Interviewer: The starting design is a nanobody against a signal recognition particle protein from Alphaproteobacteria, possibly a single domain of it.

The target sequence is: MRWLVPLLLCTYATAGAAQDLKSMTLANELGSVLASEELCDLSYNQSAIAAFIEKRVKADDLGFATNLRMMTAGQEFQLKGISASSKTAHCAQIRRVAKAYGFVS

The starting nanobody is: DVQLVESGGGLVQPGGSLRLSCAASGFTISSGVMGWFRQAPGKEREFIGAIKPGSDDTFYAVSVKGRFTISRDNSKNTLYLQMNSLRPEDTAVYYCAAYVPSPGYGRFFQYYWGQGTLVTVSS

Backbone model:
């Protein structure tokens, strides 16, 4: 029996699959943007980050902050050592997303 | 095929020490964030701590700070949790976790979990 949710860990990874997929996706997307602040020479509005989270993350989502911290740290590491062209392309996209999120003007 | 296998759990007396291991395969542990979680009976899974990739920078939950130490041995592709000054409330199943980039299109990260190892702290 393969179980992902109602039982103890059918791949022994099912405990993780009980997590809200929308919450994990949001933490990953936000983590990518936060991890890129220094690399892309940006300076985010801290109140806007807090407002973004308050609007989109349910108050009872107790794991979001931990997931965001881990995802941001992982992506910061992955961005080390990228080529100048990859950095330019990446930061062009990050600038657009950060503006859409309200983190920059 | 990413796989995490915890070991080192068992019965230990209060005040004792125990070292857990998490052998990783299918990825290099220095390429991702490695962490430990635990789940006591009837409770939600609790974050213990993590170690960042590329460095030895660690961060811990308040409940274990000063008593637990996370380390890794990149040559053995293995994560460790050193637990000292153990208390009965540390009794739980302990899980190793990895947050690593997935291969394929896009650069997105996934969580991977081990099966857990039981730690019982009792007289």
């Amino acid at each position: 029996m393969r179980w992902l949710v109602p039982l103890l860990l059918c791949t022994y990874a099912t405990a993780g699959a009980a997590q809200d997929l929308k919450s994990m996706t949001l933490a990953n997307e936000l983590g990518s943007v936060l991890a890129s602040e220094e690399l892309c020479d940006l300076s985010y509005n801290q109140s806007a980050i807090a407002a973004f989270i308050e609007k989109r993350v349910k108050a009872d989502d107790l794991g979001f902050a931990t997931n965001l911290r881990m995802m941001t740290a992982g992506q910061e590491f992955q961005l080390k050592g990228i080529s100048a062209s990859s950095k330019t392309a990446h930061c062009a996209q990050i600038r657009r997303v950060a503006k859409a999120y309200g983190f920059v003007s | 095929d990413v796989q995490l296998v915890e070991s080192g759990g068992g019965l230990v007396q209060p005040g004792g020490s125990l070292r857990l291991s998490c052998a990783a395969s299918g990825f290099t542990i220095s390429s991702g964030v490695m962490g430990w979680f635990r789940q006591a009976p009837g409770k939600e899974r609790e974050f213990i701590g993590a170690i960042k990739p590329g460095s030895d920078d660690t961060f811990y939950a308040v409940s274990v700070k000063g008593r637990f130490t996370i380390s890794r041995d990149n040559s053995k592709n293995t994560l460790y949790l050193q637990m000292n000054s153990l208390r009965p409330e540390d009794t739980a199943v302990y899980y190793c976790a990895a947050y690593v980039p997935s291969p394929g299109y896009g650069r997105f990260f996934q969580y991977y979990w081990g099966q857990g190892t039981l730690v019982t702290v009792s007289s």

How does one sit on the other?

Designer: It lies against a mostly helical surface. All structures and binding effects here are computed with a model, not measured. Numbering runs sequentially along each chain and follows no antibody scheme.

Target M70 is central, surrounded by the binder's V33 from CDR1, F37 from the framework, and Y99 and Y111 from CDR3. Those tyrosines also hydrogen-bond to target N28 and N67, respectively. In CDR2, K52 meets target A73, P53 meets F77, and F59 meets R69. Framework F47 rests on target T66, and F109 adds further packing from CDR3.

Interviewer: What does the substitution F109W do?

Designer: F109 lies against target G74 and Q78. With tryptophan there, predicted binding is improved, and this candidate becomes the incumbent, the design on which further substitutions are made. W109 keeps both contacts and adds a hydrogen bond to Q78. Glycine leaves room on a helix for a broad ring, and tryptophan has an NH donor that phenylalanine lacks, which may explain the gain. The pose also shifts, separating binder F37 from target M70 and binder Y111 from target M71.

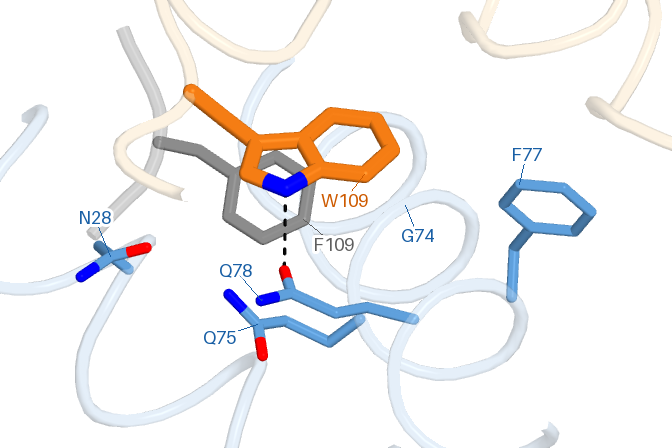
F109W is shown near target G74 and Q78, with the old side chain gray, the new one orange and target residues blue. Here and below, any dashes link polar atoms that lie close in one sampled model; the text goes by what most predictions agree on, which may be fewer bonds.

Interviewer: And F59H, in CDR2?

Designer: In the incumbent, F59 leans on target R69 and M70. Predicted affinity decreases sharply, and the model cannot place the candidate reliably. Histidine is smaller and more polar, so it probably covers the methionine and the arginine's hydrocarbon stem less well.

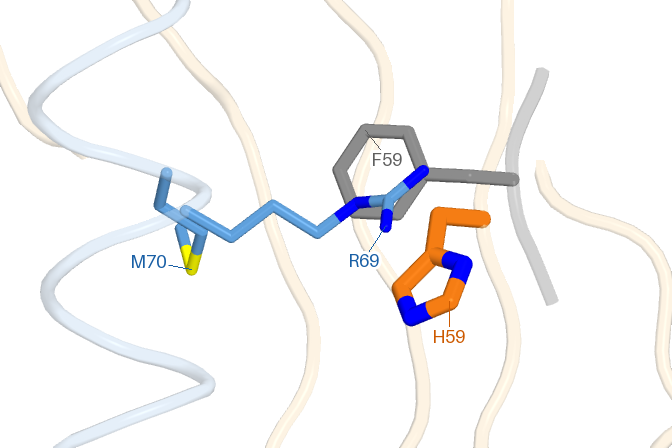
F59H is shown beside target R69 and M70.

Interviewer: How about K52F together with Y99M?

Designer: K52 touches target A73 and, in this pose, forms a salt bridge with E76, while Y99 sits against target M70 and M71. The pair brings a large predicted loss, with no dependable pose. Phenylalanine cannot make that salt bridge, and methionine removes a ring from the centre, but either substitution could be responsible.

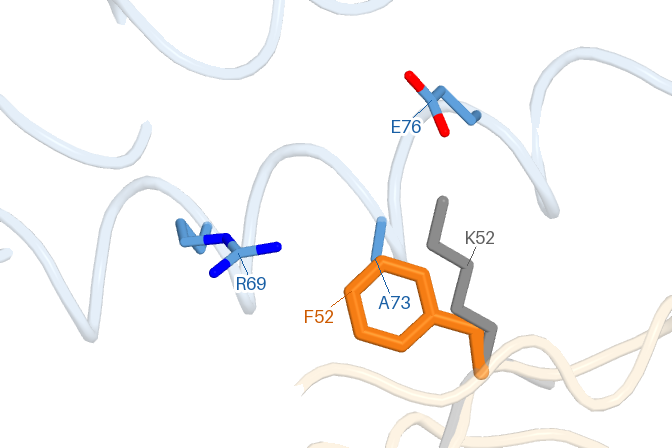
K52F is laid onto the incumbent's pose near target R69, A73 and E76.

Interviewer: What happens with R107S?

Designer: R107, in CDR3, only grazes target Q78. Predicted binding is essentially unchanged, so the incumbent stays. Serine makes the same marginal contact, suggesting that arginine's length and charge contribute little here.

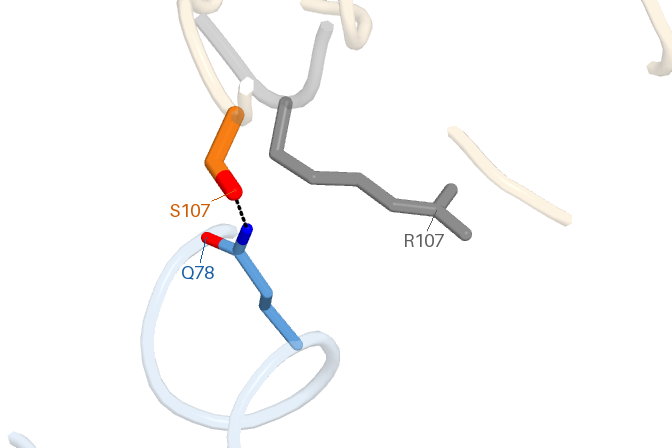
R107S appears next to target Q78.

Interviewer: Back in CDR2, what about P53T?

Designer: P53 rests against target F77. The threonine candidate is expected to be a much weaker binder, and its placement is uncertain. Proline offers an aromatic ring a compact nonpolar surface and also restrains its own loop. Threonine may give up both advantages.

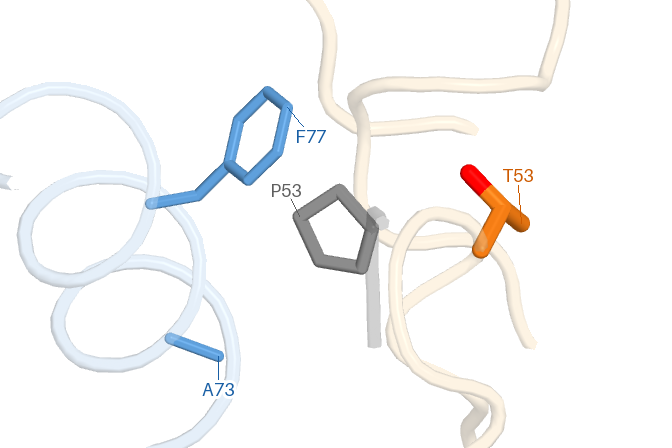
P53T is overlaid on the incumbent's pose with target A73 and F77.

Interviewer: How does Y99Q fare?

Designer: Y99 covers target M70 and M71. Predicted binding is greatly reduced, and no convincing arrangement emerges. A likely reason is that glutamine's amide must shed water to sit against the methionines, which offer little hydrogen bonding in return.

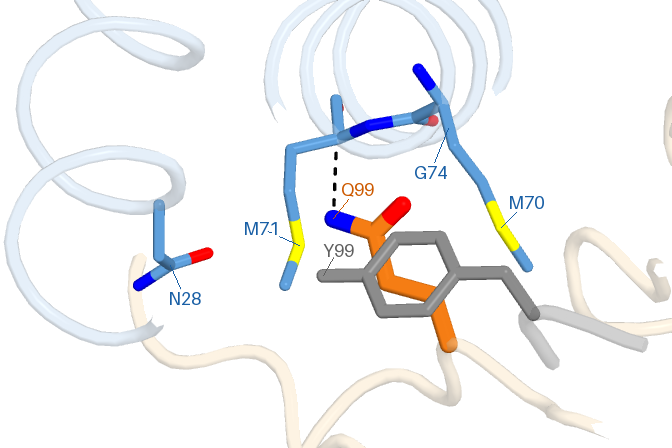
Y99Q is shown among target N28, M70, M71 and G74.

Interviewer: Suppose W109K and Y111L come together?

Designer: W109 lies on target G74 and Q78 and hydrogen-bonds to the latter. Y111 touches target M24 and M70 and hydrogen-bonds to N67. Predicted affinity falls steeply, leaving no trustworthy contacts to inspect. Removing both rings and their hydrogen-bonding groups plausibly undermines CDR3's hold, though the cost cannot be divided between them.

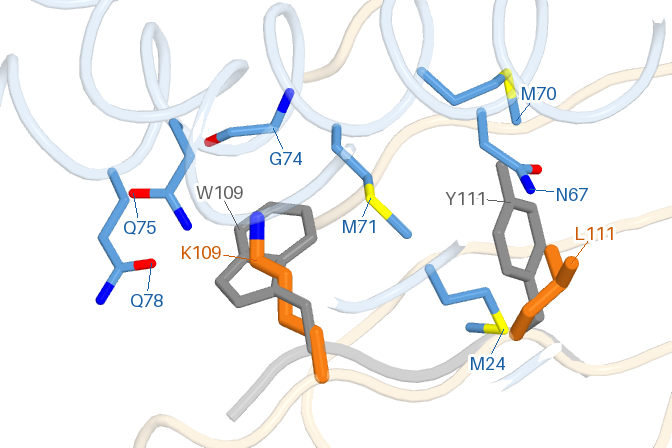
W109K and Y111L are laid onto the incumbent's pose near target M24, N67, M70, G74 and Q78.

Interviewer: What does K52R give?

Designer: The lysine contacts target A73 and pairs with E76. With arginine, the candidate is expected to be a weaker binder, so lysine stays. R52 retains both the packing and the salt bridge, which leaves the difference unexplained by the contacts.

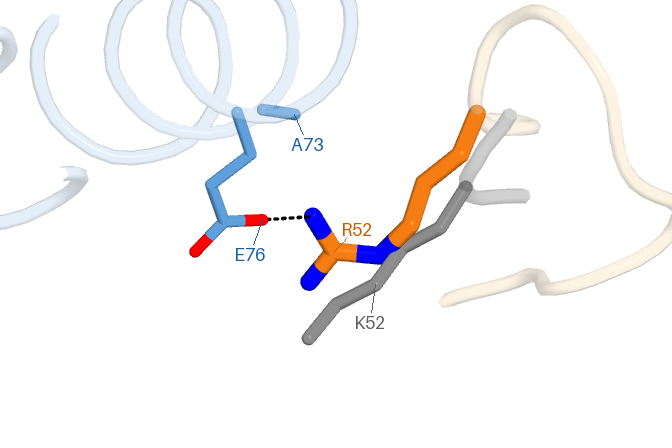
K52R is shown with target A73 and E76.

Interviewer: And Y99K?

Designer: This again replaces the ring against target M70 and M71. The predicted loss is large, and the model finds no reliable fit. Lysine's stem is nonpolar, but burying its charged tip by the methionines is probably costly. Together with glutamine, it suggests that this position needs a largely hydrophobic side chain.

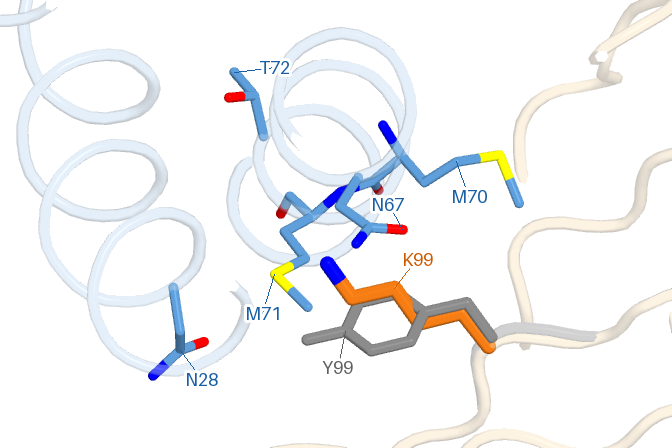
Y99K is overlaid on the incumbent's pose near target N28, N67, M70 and M71.

Interviewer: What comes of R107G?

Designer: The arginine just brushes target Q78. Predicted affinity holds about level, and the substitution is not kept. Glycine remains at the fringe of Q78. As with serine, the inference is that this side chain does little at the interface.

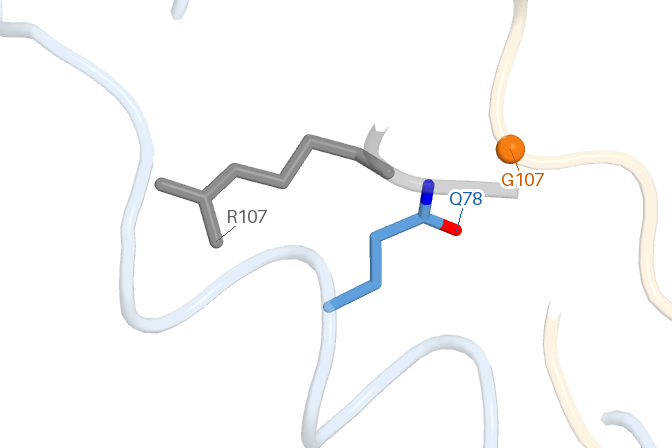
R107G appears beside target Q78.

Interviewer: Over in CDR1, what about V33Q?

Designer: V33 nestles against target M70 and A73. Predicted binding is much reduced, with no well-defined pose. Valine is short and nonpolar, and glutamine may be too long, too polar, or both for that spot.

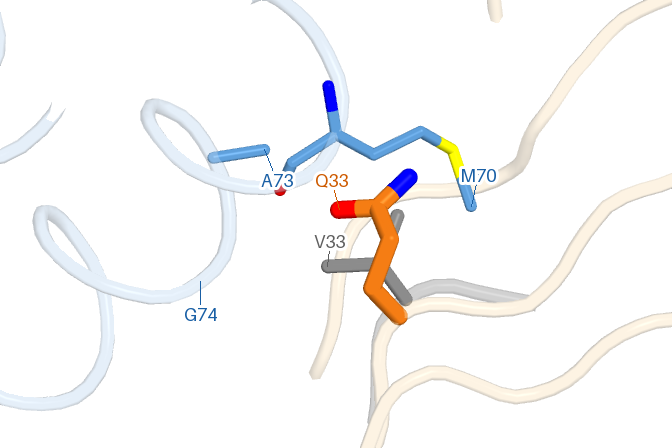
V33Q is laid onto the incumbent's pose by target M70, A73 and G74.

Interviewer: How does S31N with W109S compare?

Designer: S31, in CDR1, scarcely reaches target F77, while W109 has its packing against target G74 and Q78 and its hydrogen bond to Q78. Predicted binding is about the same, and the incumbent remains.

The pose moves, however. N31 makes a backbone hydrogen bond with target Q78, and S109 hydrogen-bonds to target N28. Binder P101 now covers G74, and binder F37 returns to M70. These contacts may compensate for the missing ring, although neither substitution is seen alone. A level outcome can conceal a rearranged interface.

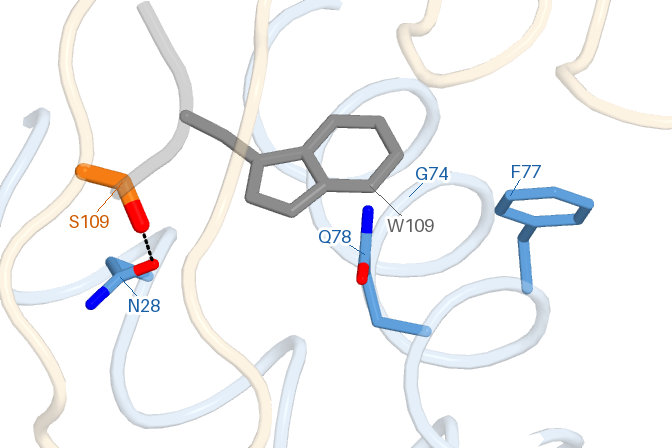
W109S is shown with target N28, G74, F77 and Q78.

Interviewer: And S30Y with W109R?

Designer: S30, also in CDR1, has only a glancing contact with target F77, and W109 again starts on target G74 and Q78. This time predicted affinity decreases greatly, and the binding geometry is unresolved. Both candidates with a positive charge at 109 fare badly, so that charge may be unwelcome, but each carries another substitution that could account for it.

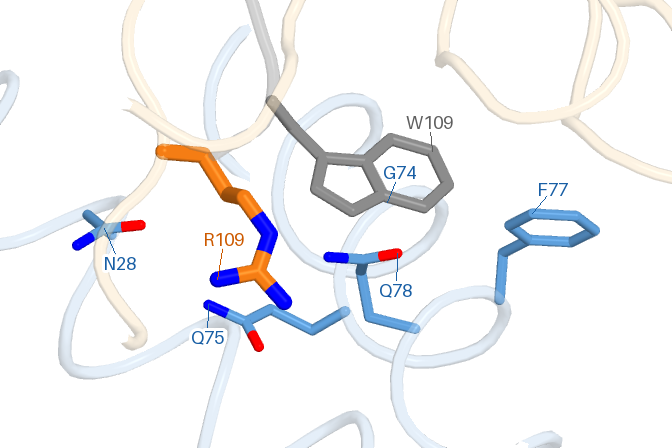
W109R is shown near target N28, G74, Q75 and Q78.

Interviewer: What about Y99L?

Designer: The tyrosine's partners are target M70 and M71. Leucine gives a predicted gain, and this candidate becomes the incumbent, carrying F109W along. L99 keeps both methionine contacts, while a shift in pose brings binder F108 against target N28 and gives W109 a backbone hydrogen bond to that same residue.

Unlike glutamine or lysine, leucine is wholly nonpolar, and being smaller than tyrosine it may let CDR3 settle closer. The position seems to need hydrophobic surface, but no aromatic ring.

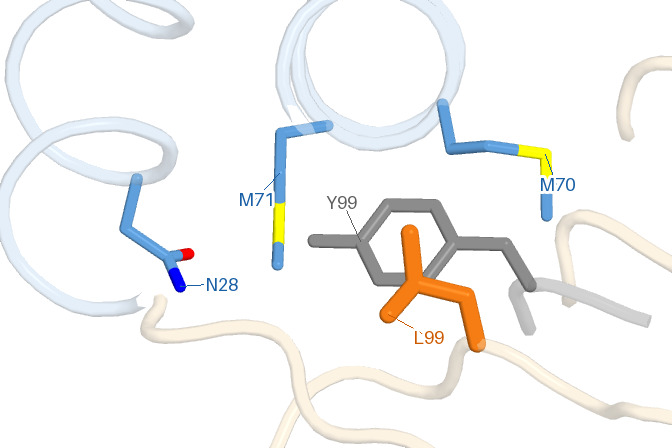
Y99L is shown against target N28, M70 and M71.

Interviewer: What do G106P and F108Y do together?

Designer: Both are in CDR3, where G106 skims target Q75 and F108 rests on target N28. The candidate is expected to be a stronger binder, and both substitutions pass into the new incumbent. P106 makes a backbone hydrogen bond with target Q78, and Y108 stays against N28. Proline has no backbone NH, so it would accept that bond through its carbonyl. It may also steady the loop, while tyrosine may suit the polar neighbourhood, but neither can be credited separately.

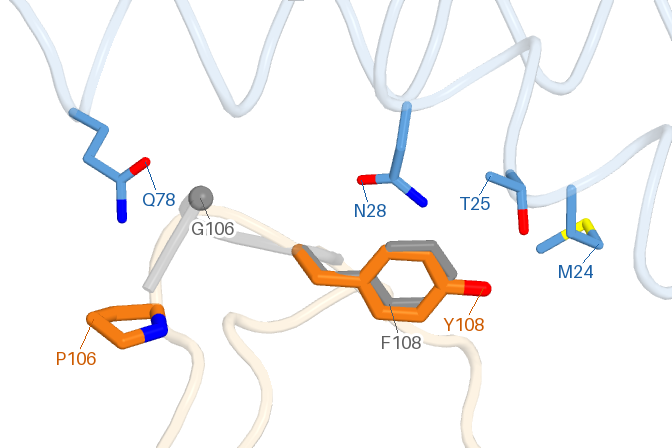
G106P and F108Y are shown with target M24, T25, N28 and Q78.

Interviewer: How about V33L with K52R?

Designer: V33 touches target M70 and A73. K52 also touches A73, though it lacks the salt bridge in this incumbent. The result is a heavy predicted loss, without a credible pose. Leucine may crowd a space that fits valine, which would agree with V33Q. However, K52R alone is already unfavorable in an earlier incumbent, so the blame is uncertain.

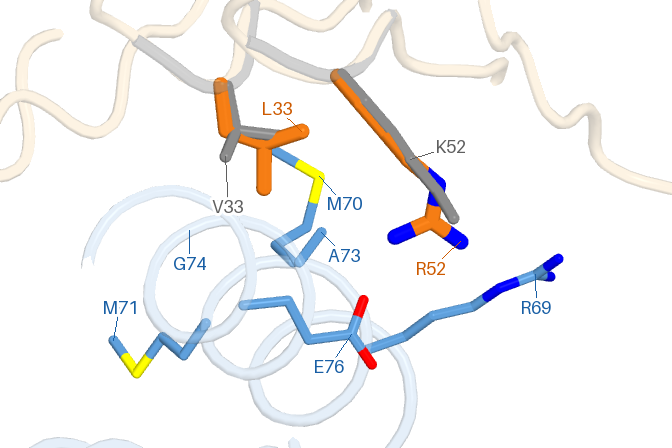
V33L and K52R are overlaid on the incumbent's pose near target M70, A73 and E76.

Interviewer: And F59Q with Y111L?

Designer: F59 lies against target R69 and M70. Y111 contacts target M24, N67 and M70, with a hydrogen bond to N67. Predicted binding is severely reduced, and the incumbent stands.

L111 keeps the packing but loses the hydrogen bond, and Q59 lands on target A73 and F77 as the nanobody shifts. Binder V33 leaves M70 and A73 for G74 and F77, binder F47 loses T66, and binder F37 picks up R69. The two aromatic residues may help hold the nanobody in register along the helix, though their shares cannot be separated here.

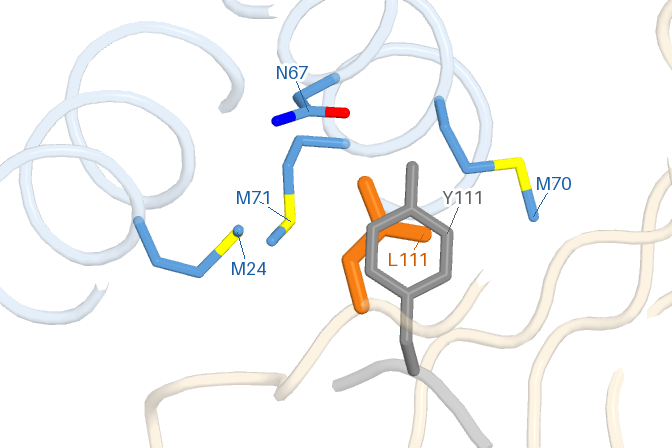
Y111L is shown among target M24, N67, M70 and M71.

Interviewer: Which design comes out best overall?

Designer: The one carrying Y99L, G106P, F108Y and F109W. It is expected to be a much stronger binder than the start, and its interface is modelled with confidence.

Its sequence is: DVQLVESGGGLVQPGGSLRLSCAASGFTISSGVMGWFRQAPGKEREFIGAIKPGSDDTFYAVSVKGRFTISRDNSKNTLYLQMNSLRPEDTAVYYCAALVPSPGYPRYWQYYWGQGTLVTVSS

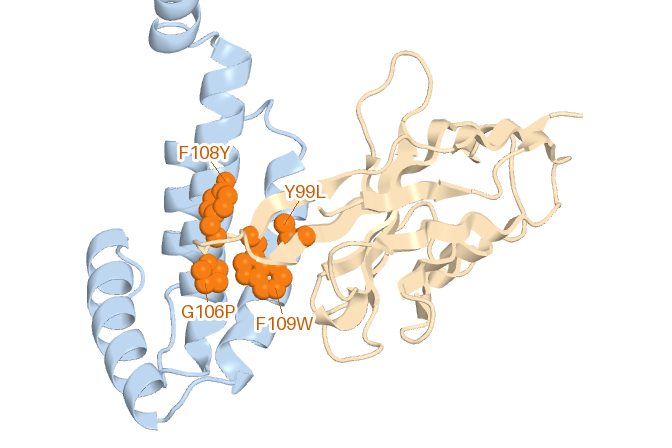
The whole final complex is shown with the target pale blue, the binder pale orange and side chains that differ from the start as orange spheres.

Interviewer: So what does this target want from a binder?

Designer: The predictions favor close nonpolar cover around target M70 and M71: a compact valine at binder position 33, phenylalanine at 59 and leucine at 99, with A50 also touching M70. Binder Y111 combines that packing with a hydrogen bond to target N67, though it is only ever replaced alongside another residue. On the flanks, the predictions favor proline at 53 against target F77 and lysine over arginine at 52 against A73, while framework F37 and F47 rest on target T66.

They also favor a CDR3 that hydrogen-bonds to the target's amides. W109 covers G74 and bonds to Q78 and N28, and the P106 and Y108 pair reaches those same two amides. Position 107 makes a backbone bond to target Q75 in the final design, and its side chain appears dispensable in earlier candidates.

The changes to avoid are glutamine or lysine at 99, more polar replacements at 33, 53 and 59, and, less certainly, extra bulk at 33, loss of the tyrosine at 111 or a positive charge at 109.